Engineer: The target is a bacterial endonuclease: MNKGYVYFLTNYRRTPIYIGVTNNIHSRVWKHKLGEGSLFTSKYKLTILIYAEEYDTISDAIAREKQLKNWHKQWKWNLVKQNNPTLEDWYDTLRGW

The starting antibody Fv, numbered sequentially along each chain, is: VH: EVQLVQSGAEVKKPGSSVKVSCKASGYTFTRSFIHWVRQAPGQGLEWIGEIYAYSGRTNYNQKFKDRATLTVDKSTSTAYMELSSLRSEDTAVYYCARQPLIQSPSEDSDIWGQGTLVTVSS VL: DIQMTQSPSSVSASVGDRVTITCKASQGDQPYLAWYQQKPGKSPKLLIYAAGILQSGVPSRFSDSGSGTDFTLTISSLQPEDFATYFCQQRYNGPWTFGGGTKVEIK

Structure prediction before any mutation:
């Protein structure tokens, strides 16, 4: 499948939101958990998957990522909390993905 | 295809309880929230609460917190809503609705069950 | 909790007309609302969520606009199959809350 994913990461304390895009969400989040994601996410320990969206193509996911990066911070948190009110790490639900 | 199939209509006496089932198929049940919403005759929609199918964690509308209980049975991919201390004003169609963890704008966003009419009369 | 005030409660319009439905949130600063269509005897059907993204199979004559507290749903050219009641929904602050509904009737 050539699906694209927009995903949100946060740190242990659930204070920042990082938005990324990938065509392989399980392996990409695993790389973040190993500290192999990006310089920014490694430095700030952004390893908790709190939200994701799926798109039919990576191009659609990239367009969504750009839109979301321009949102107010509170709108981003509201979107996450509506879908994940306890801010649980969704990573384990991706097994077999 | 994603489907939510609810249990049949029920007639209840005031003071009793009702338990409505919602059986899911066509997707991984634990990768979703199940919401419960009711609609009294000729009225709008009223959210009762939600349950995360993976953990069983619930959030309730404060109006229903003392009377509503949401549960899931992961082995049968079934969600349940129980409402106790029924009154005539609880007469409504009760819906379950799936919210997938990972949202997709294609075909499988929020899917609603067919609704269950619960009538409370003496 | 956020109250959703939806207007009008009903509208009578002809095929081909532009129909506009509004919702106002009592407070908050929202990027968008969800919009639902419900036909008699049927469950609600999601039309629009996530900043104007139409559900699959929803005609392009449906669109939304607004942010913050004031939002609209527009049907650019009303069709006979658009007879229904329409609801807005917010789900970003506290419990889900719905507007009171707008019944669209053809003259």
């Amino acid at each position: 499948m050539n699906k694209g994913y927009v995903y949100f990461l946060t740190n242990y304390r659930r204070t920042p939101i990082y938005i990324g895009v990938t065509n392989n969400i399980h392996s990409r989040v695993w790389k973040h958990k190993l500290g192999e994601g990006s310089l920014f996410t490694s430095k700030y320990k952004l390893t908790i998957l709190i939200y994701a969206e799926e798109y039919d193509t990576i191009s659609d996911a990239i367009a969504r990522e750009k839109q979301l990066k321009n949102w107010h911070k509170q709108w981003k948190w509201n979107l996450v909390k509506q879908n994940n009110p306890t801010l649980e790490d969704w990573y384990d639900t991706l097994r077999g993905w | 295809e994603v489907q939510l199939v609810q249990s049949g209509a029920e007639v209840k006496k005031p003071g009793s309880s009702v338990k409505v089932s919602c059986k899911a198929s066509g997707y991984t049940f634990t990768r979703s929230f199940i919401h419960w919403v009711r609609q009294a005759p000729g009225q709008g929609l009223e959210w009762i609460g939600e349950i995360y199918a993976y953990s069983g964690r619930t959030n309730y509308n404060q109006k229903f917190k003392d009377r509503a209980t949401l549960t899931v049975d992961k082995s049968t991919s079934t969600a349940y809503m129980e409402l106790s201390s029924l009154r005539s004003e609880d007469t409504a169609v009760y819906y379950c609705a799936r919210q997938p963890l990972i949202q997709s704008p294609s075909e499988d966003s929020d899917i609603w069950g067919q609704g269950t009419l619960v009538t409370v009369s003496s | 909790d956020i109250q959703m005030t939806q207007s009008p409660s009903s509208v009578s319009a002809s095929v081909g007309d532009r129909v506009t439905i509004t919702c106002k949130a009592s407070q908050g600063d929202q990027p968008y609302l969800a919009w639902y269509q419900q036909k008699p005897g049927k469950s609600p059907k999601l039309l629009i969520y996530a900043a104007g993204i139409l559900q699959s199979g929803v005609p392009s004559r449906f669109s939304d606009s607004g942010s913050g507290t004031d939002f609209t749903l527009t049907i650019s050219s009303l069709q006979p199959e658009d007879f229904a009641t329409y609801f807005c929904q917010q789900r970003y602050n506290g419990p889900w809350t719905f507007g009171g509904g707008t019944k669209v009737e053809i003259k």

Analyst: All structures and binding effects here are computed predictions, not measurements.

Engineer: What does VH L101→D/S104→M do?

Analyst: VH L101 rests against target W90 and T93, while VH S104 grazes target E54. The result is a predicted loss, with no reliable binding pose. Burying a carboxylate against tryptophan is probably costly, though the methionine may contribute.

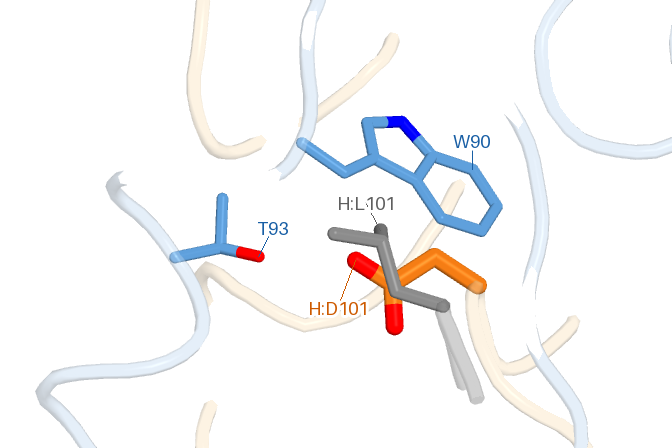
VH L101→D beside target W90 and T93, with the old side chain gray, the new one orange and target residues blue. Here and below, any dashes link polar atoms that lie close in one sampled model; the discussion ignores those that don't recur across predictions.

Engineer: And VH R31→P/VL N93→D?

Analyst: VH R31 hydrogen-bonds to the target backbone at T93 and R95 and lies against W97; VL N93 only brushes target N78. The modelled interface deteriorates, and its geometry is uncertain. Proline cannot donate those bonds, which is one plausible cause.

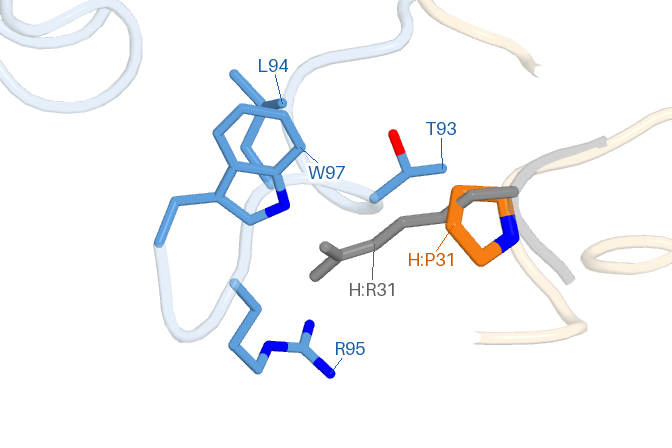
VH R31→P with target T93, L94, R95 and W97.

Engineer: How about VH I102→H/VL A51→S?

Analyst: VH I102 nestles against target A52, E53, E54 and W97, whereas VL A51 has no consistent partner. This variant is inferior by the score and cannot be placed with confidence. A flat, polar ring may fit poorly where a branched hydrocarbon sat.

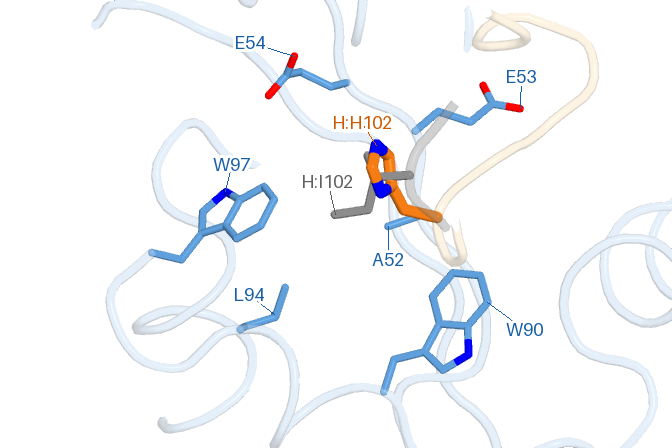
VH I102→H, overlaid on the earlier pose, with target A52, E53, E54, W90, L94 and W97.

Engineer: What happens with VH E107→K alone?

Analyst: The glutamate makes no stable target contact. The prediction is essentially unchanged, so the starting Fv remains the working design. The lysine forms a salt bridge with target D56 but approaches the positive target K3, and VL D29 loses its hydrogen bond to target H72. These effects may cancel.

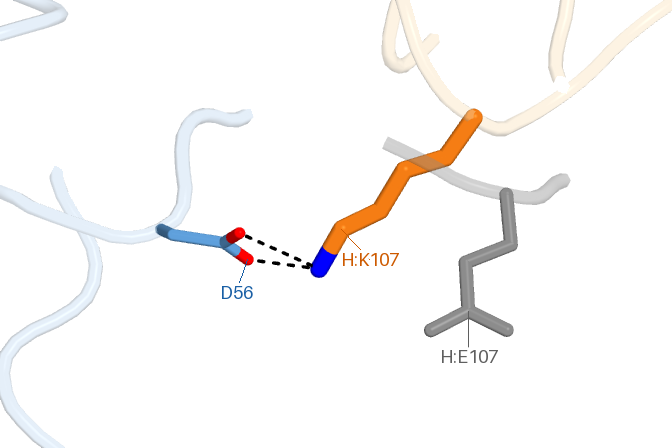
VH E107→K with target D56.

Engineer: What about VH Y52→I/VL D29→N?

Analyst: VH Y52 leans on target E88. VL D29 hydrogen-bonds to target H72 and W75 and also sits against that tryptophan. A predicted loss follows, without a dependable pose. Removing either the aromatic ring or the negative charge could be responsible.

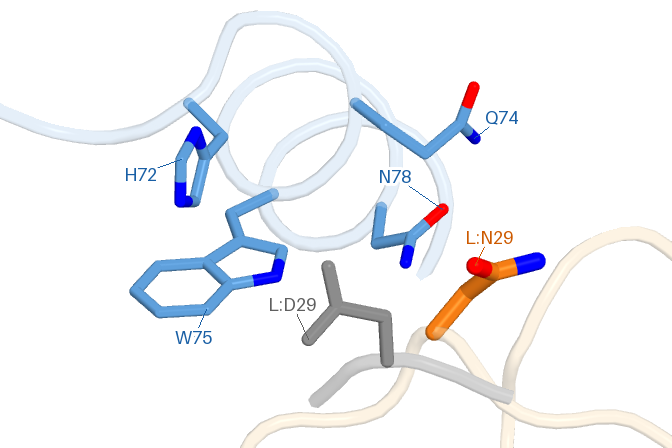
VL D29→N with target H72, Q74, W75 and N78.

Engineer: And VH R31→Q/VL Y92→I?

Analyst: VH R31 holds the target backbone near W97, and VL Y92 covers target N78, L79 and Q82. The modelled interface deteriorates, leaving the new contacts unresolved. Both replacements may lack the necessary reach. Neither variant at VH R31 isolates the arginine's role, however.

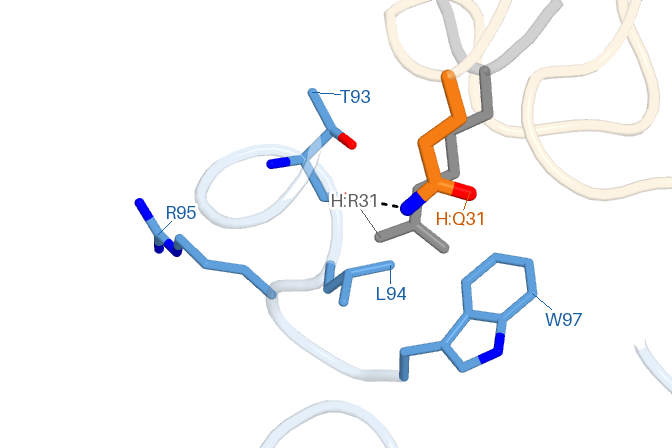
VH R31→Q with target T93, L94, R95 and W97.

Engineer: How does VH P105→L/VL A51→T fare?

Analyst: VH P105 lies against target Y55; VL A51 has no lasting contact. By the score the pair is inferior, and no trustworthy pose emerges. Proline may both shape CDR-H3 and present a compact surface to the tyrosine.

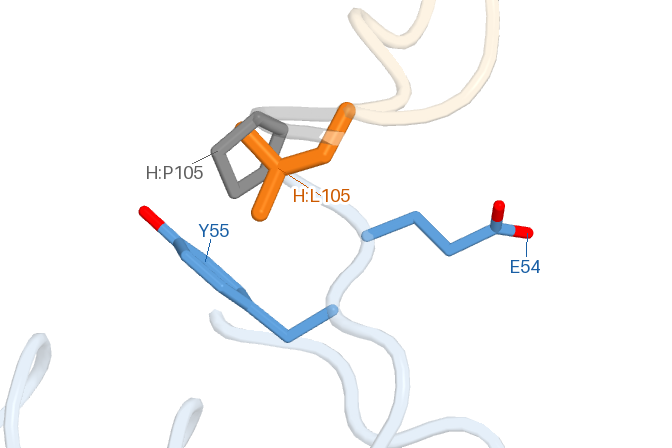
VH P105→L with target E54 and Y55.

Engineer: What comes of VH Q103→N/VL R91→H?

Analyst: VH Q103 shares a backbone-to-backbone hydrogen bond with target E54, and VL R91 touches target Q82. This is a predicted loss, with the placement unclear. Asparagine has different backbone preferences and might disturb the pairing, while histidine lacks arginine's length.

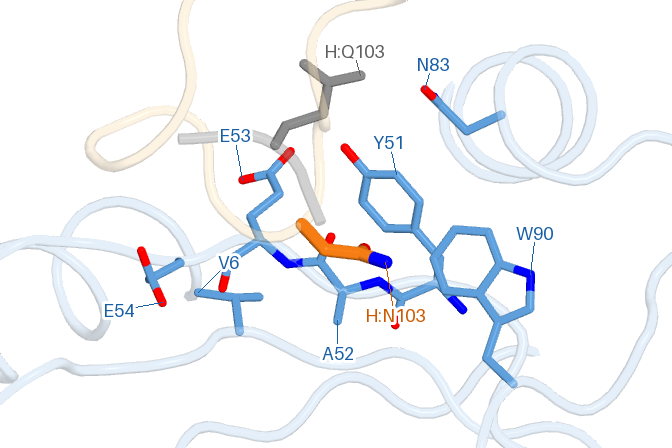
VH Q103→N, overlaid on the earlier pose, with target V6, Y51, A52, E53, E54, N83 and W90.

Engineer: And VH S104→R/VL N93→D?

Analyst: The old residues only skim target E54 and N78, respectively. The modelled interface deteriorates, and no clear pose shows why. Both variants with a long side chain at VH 104 lose, but so do both containing VL N93→D, so either edit is suspect.

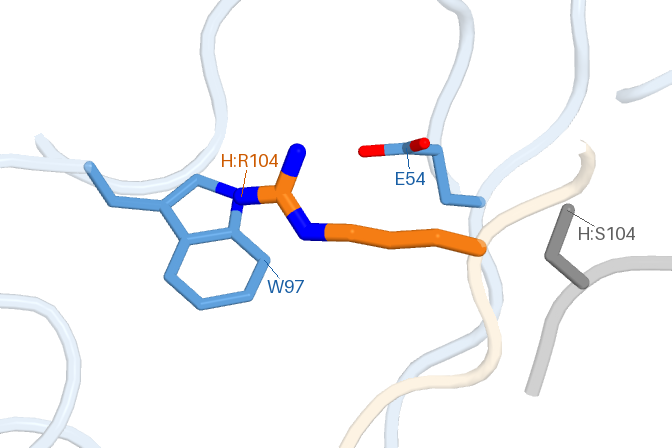
VH S104→R with target E54 and W97.

Engineer: What does VL P95→T do?

Analyst: This CDR-L3 proline has no persistent contact with the target. The edit gives a predicted gain and enters the working design. Threonine makes no steady contact either, and VL D29 loses its bond to target H72, so contacts do not explain the gain. A change in loop flexibility is possible.

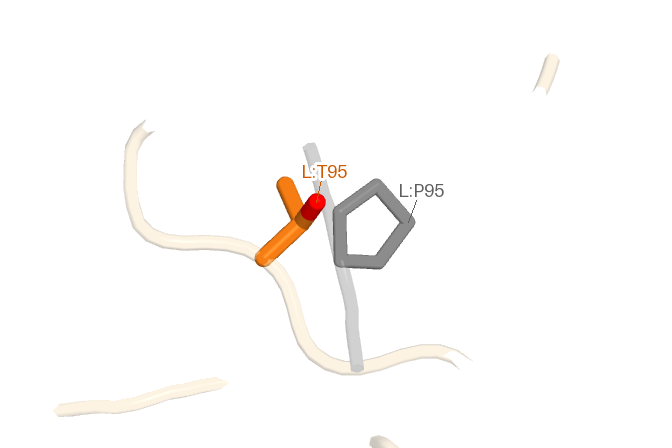
VL P95→T, with no target residue near enough to draw.

Engineer: On that background, what about VH D108→T/VL W96→V?

Analyst: Neither old residue consistently touches the target. The modelled interface improves greatly, and both edits are kept. The new residues also lack steady target contacts, but others shift. VH Q99 now bonds to the backbone of target N83 in place of its earlier bond to that residue, VH I102 reaches target Y5, and VL R91 bonds to the backbone of target K81. Meanwhile VH F33 leaves target N83, and VL Y32 leaves target W71. Removing bulk and charge may let the loops resettle, though neither edit can be credited alone.

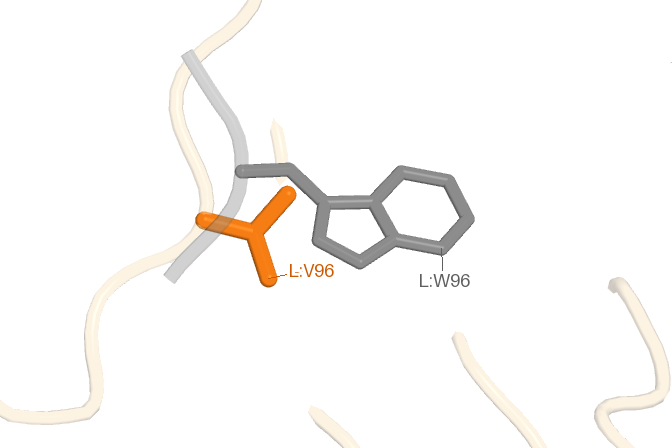
VL W96→V, with no target residue within drawing range.

Engineer: How does VH S55→R/E107→K compare?

Analyst: VH S55 scarcely meets target E88, and VH E107 now sits near the like-charged target E54. The variant is superior by the score and becomes the working design. VH R55 forms a salt bridge with target E88 and VH K107 with target E54, whose backbone gains a bond from VH S104. Better charge matching is the likely reason. Since VH E107→K was neutral earlier, the benefit may come from the arginine, the lysine's altered surroundings, or both.

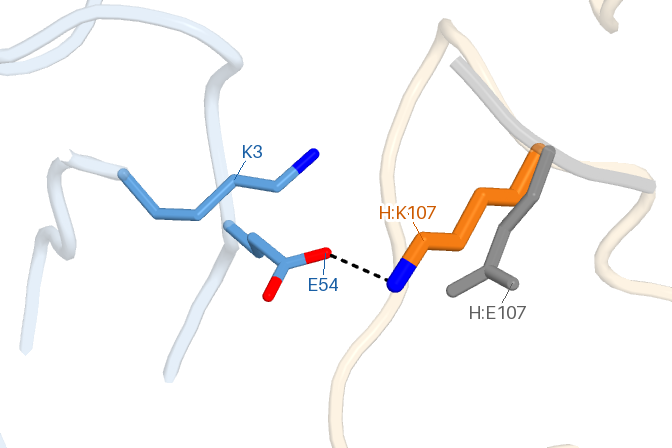
VH E107→K with target K3 and E54.

Engineer: And VH L101→F/S104→T?

Analyst: VH L101 contacts target W90 and T93, while VH S104 touches target E54 and bonds to its backbone. The predicted loss is large. Phenylalanine meets target L49 and W90 but leaves T93, and threonine touches target E54 without the bond. VH Q103 picks up target Y51, A52 and N83 contacts, yet the links from VH S106, VH K107 and VL A50 to target D56, E54 and R64, respectively, disappear. The added bulk seems to push CDR-H3 out of alignment.

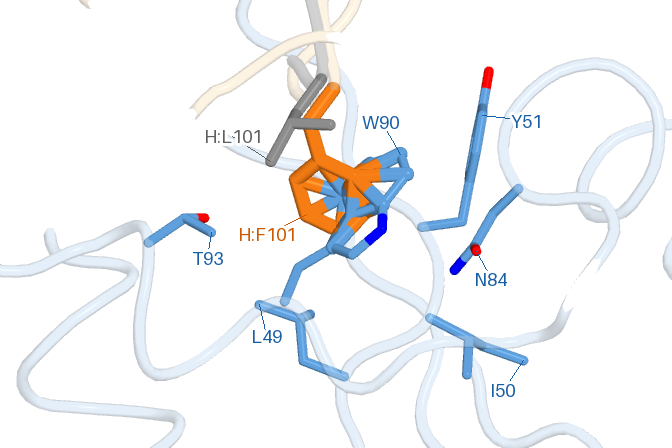
VH L101→F with target L49, I50, Y51, N84, W90 and T93.

Engineer: What about VH Q99→M/S106→T?

Analyst: VH Q99 hydrogen-bonds to the backbone of target N83, and VH S106 to target D56. The modelled interface deteriorates. Threonine keeps its bond and adds packing there, but methionine finds no stable partner. Losing glutamine's polar amide is the likelier cause.

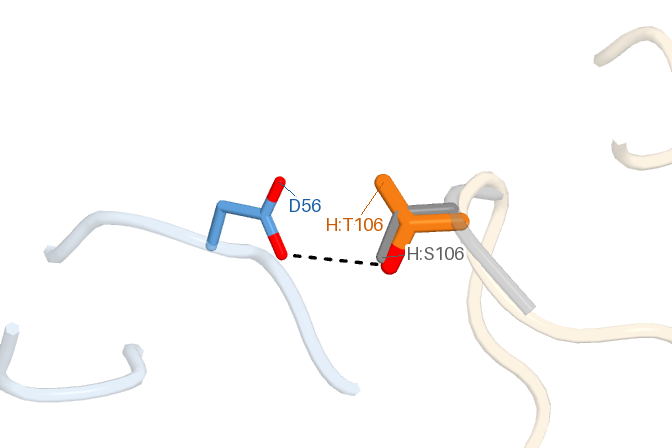
VH S106→T with target D56.

Engineer: How does VH Y54→R/VL A51→D turn out?

Analyst: VH Y54 lies across target D92 and T93, and VL A51 now touches target W71. The variant scores as inferior, although arginine forms a salt bridge with target D92 and aspartate bonds to target Q67 while retaining W71. Those polar links may not repay the lost tyrosine packing or the cost of a charge beside tryptophan.

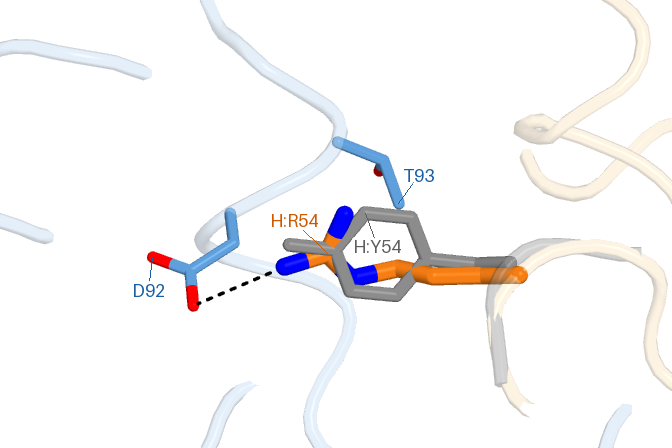
VH Y54→R with target D92 and T93.

Engineer: And VH E50→F/VL D29→I?

Analyst: VH E50 touches target P85. VL D29 rests on and hydrogen-bonds to target W75, with backbone bonds to W75 and N78. The outcome is a predicted loss. Phenylalanine adds target T86, but isoleucine trades the aspartate's contacts for a backbone bond to target Q82. Nearby CDR-L1 contacts rearrange, and VL A50 loses target R64. Giving up the polar hold on target W75 probably outweighs the added packing.

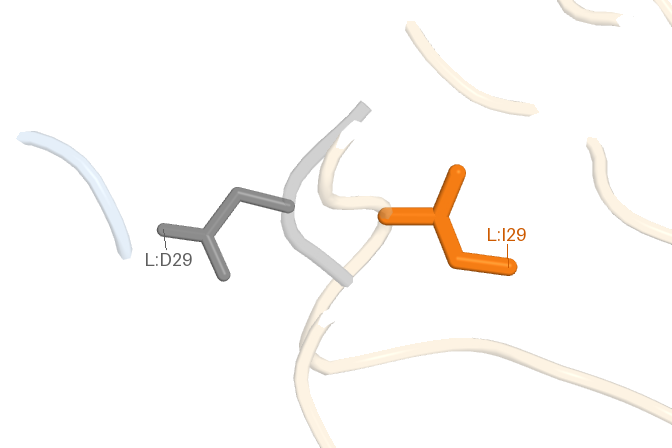
VL D29→I, with the old binder overlaid on the new pose and no target residue near enough to draw.

Engineer: Which design is best overall?

Analyst: The working design with VH S55→R/E107→K/D108→T and VL P95→T/W96→V is far superior to the start by the score, and its interface is confidently predicted: VH: EVQLVQSGAEVKKPGSSVKVSCKASGYTFTRSFIHWVRQAPGQGLEWIGEIYAYRGRTNYNQKFKDRATLTVDKSTSTAYMELSSLRSEDTAVYYCARQPLIQSPSKTSDIWGQGTLVTVSS VL: DIQMTQSPSSVSASVGDRVTITCKASQGDQPYLAWYQQKPGKSPKLLIYAAGILQSGVPSRFSDSGSGTDFTLTISSLQPEDFATYFCQQRYNGTVTFGGGTKVEIK

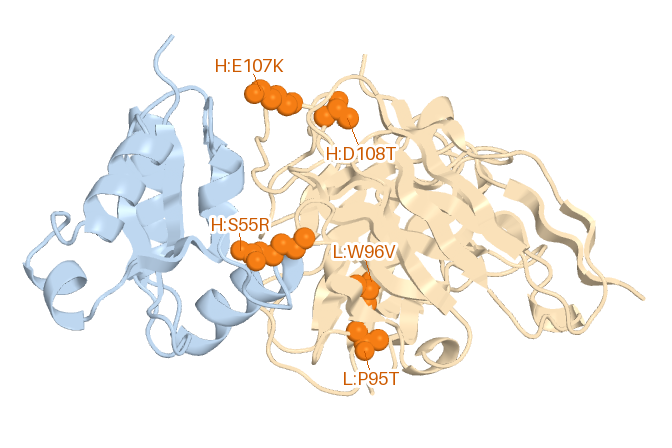
The final complex, with the target pale blue, the binder pale orange and side chains that differ from the start as orange spheres.

Engineer: What does this target want from a binder?

Analyst: The predictions favor a closely fitted CDR-H3: aliphatic VH L101 and I102 against target W90 and W97, VH Q103 pairing with the backbone of target E54, a small serine at VH 104, and VH P105 on target Y55. Polar VH Q99 and S106 supply bonds to target N83 and D56.

Around it, they favor basic residues facing acids, with VH R55 and R57 at target E88 and VH K107 at target E54. Arginines at VH 31 and VL 91 reach the target backbone, aromatic VH Y52 and Y54 provide packing, and VL D29 holds target W75. Residues without direct contact matter too: threonine is favored at VL 95, as is VL V96 combined with VH T108.

They argue against charge or extra bulk at VH 101, larger residues at VH 104, nonpolar replacements for VH Q99 or VL D29, and trading aromatic packing for a salt bridge. These cautions come from paired edits, so each remains an inference.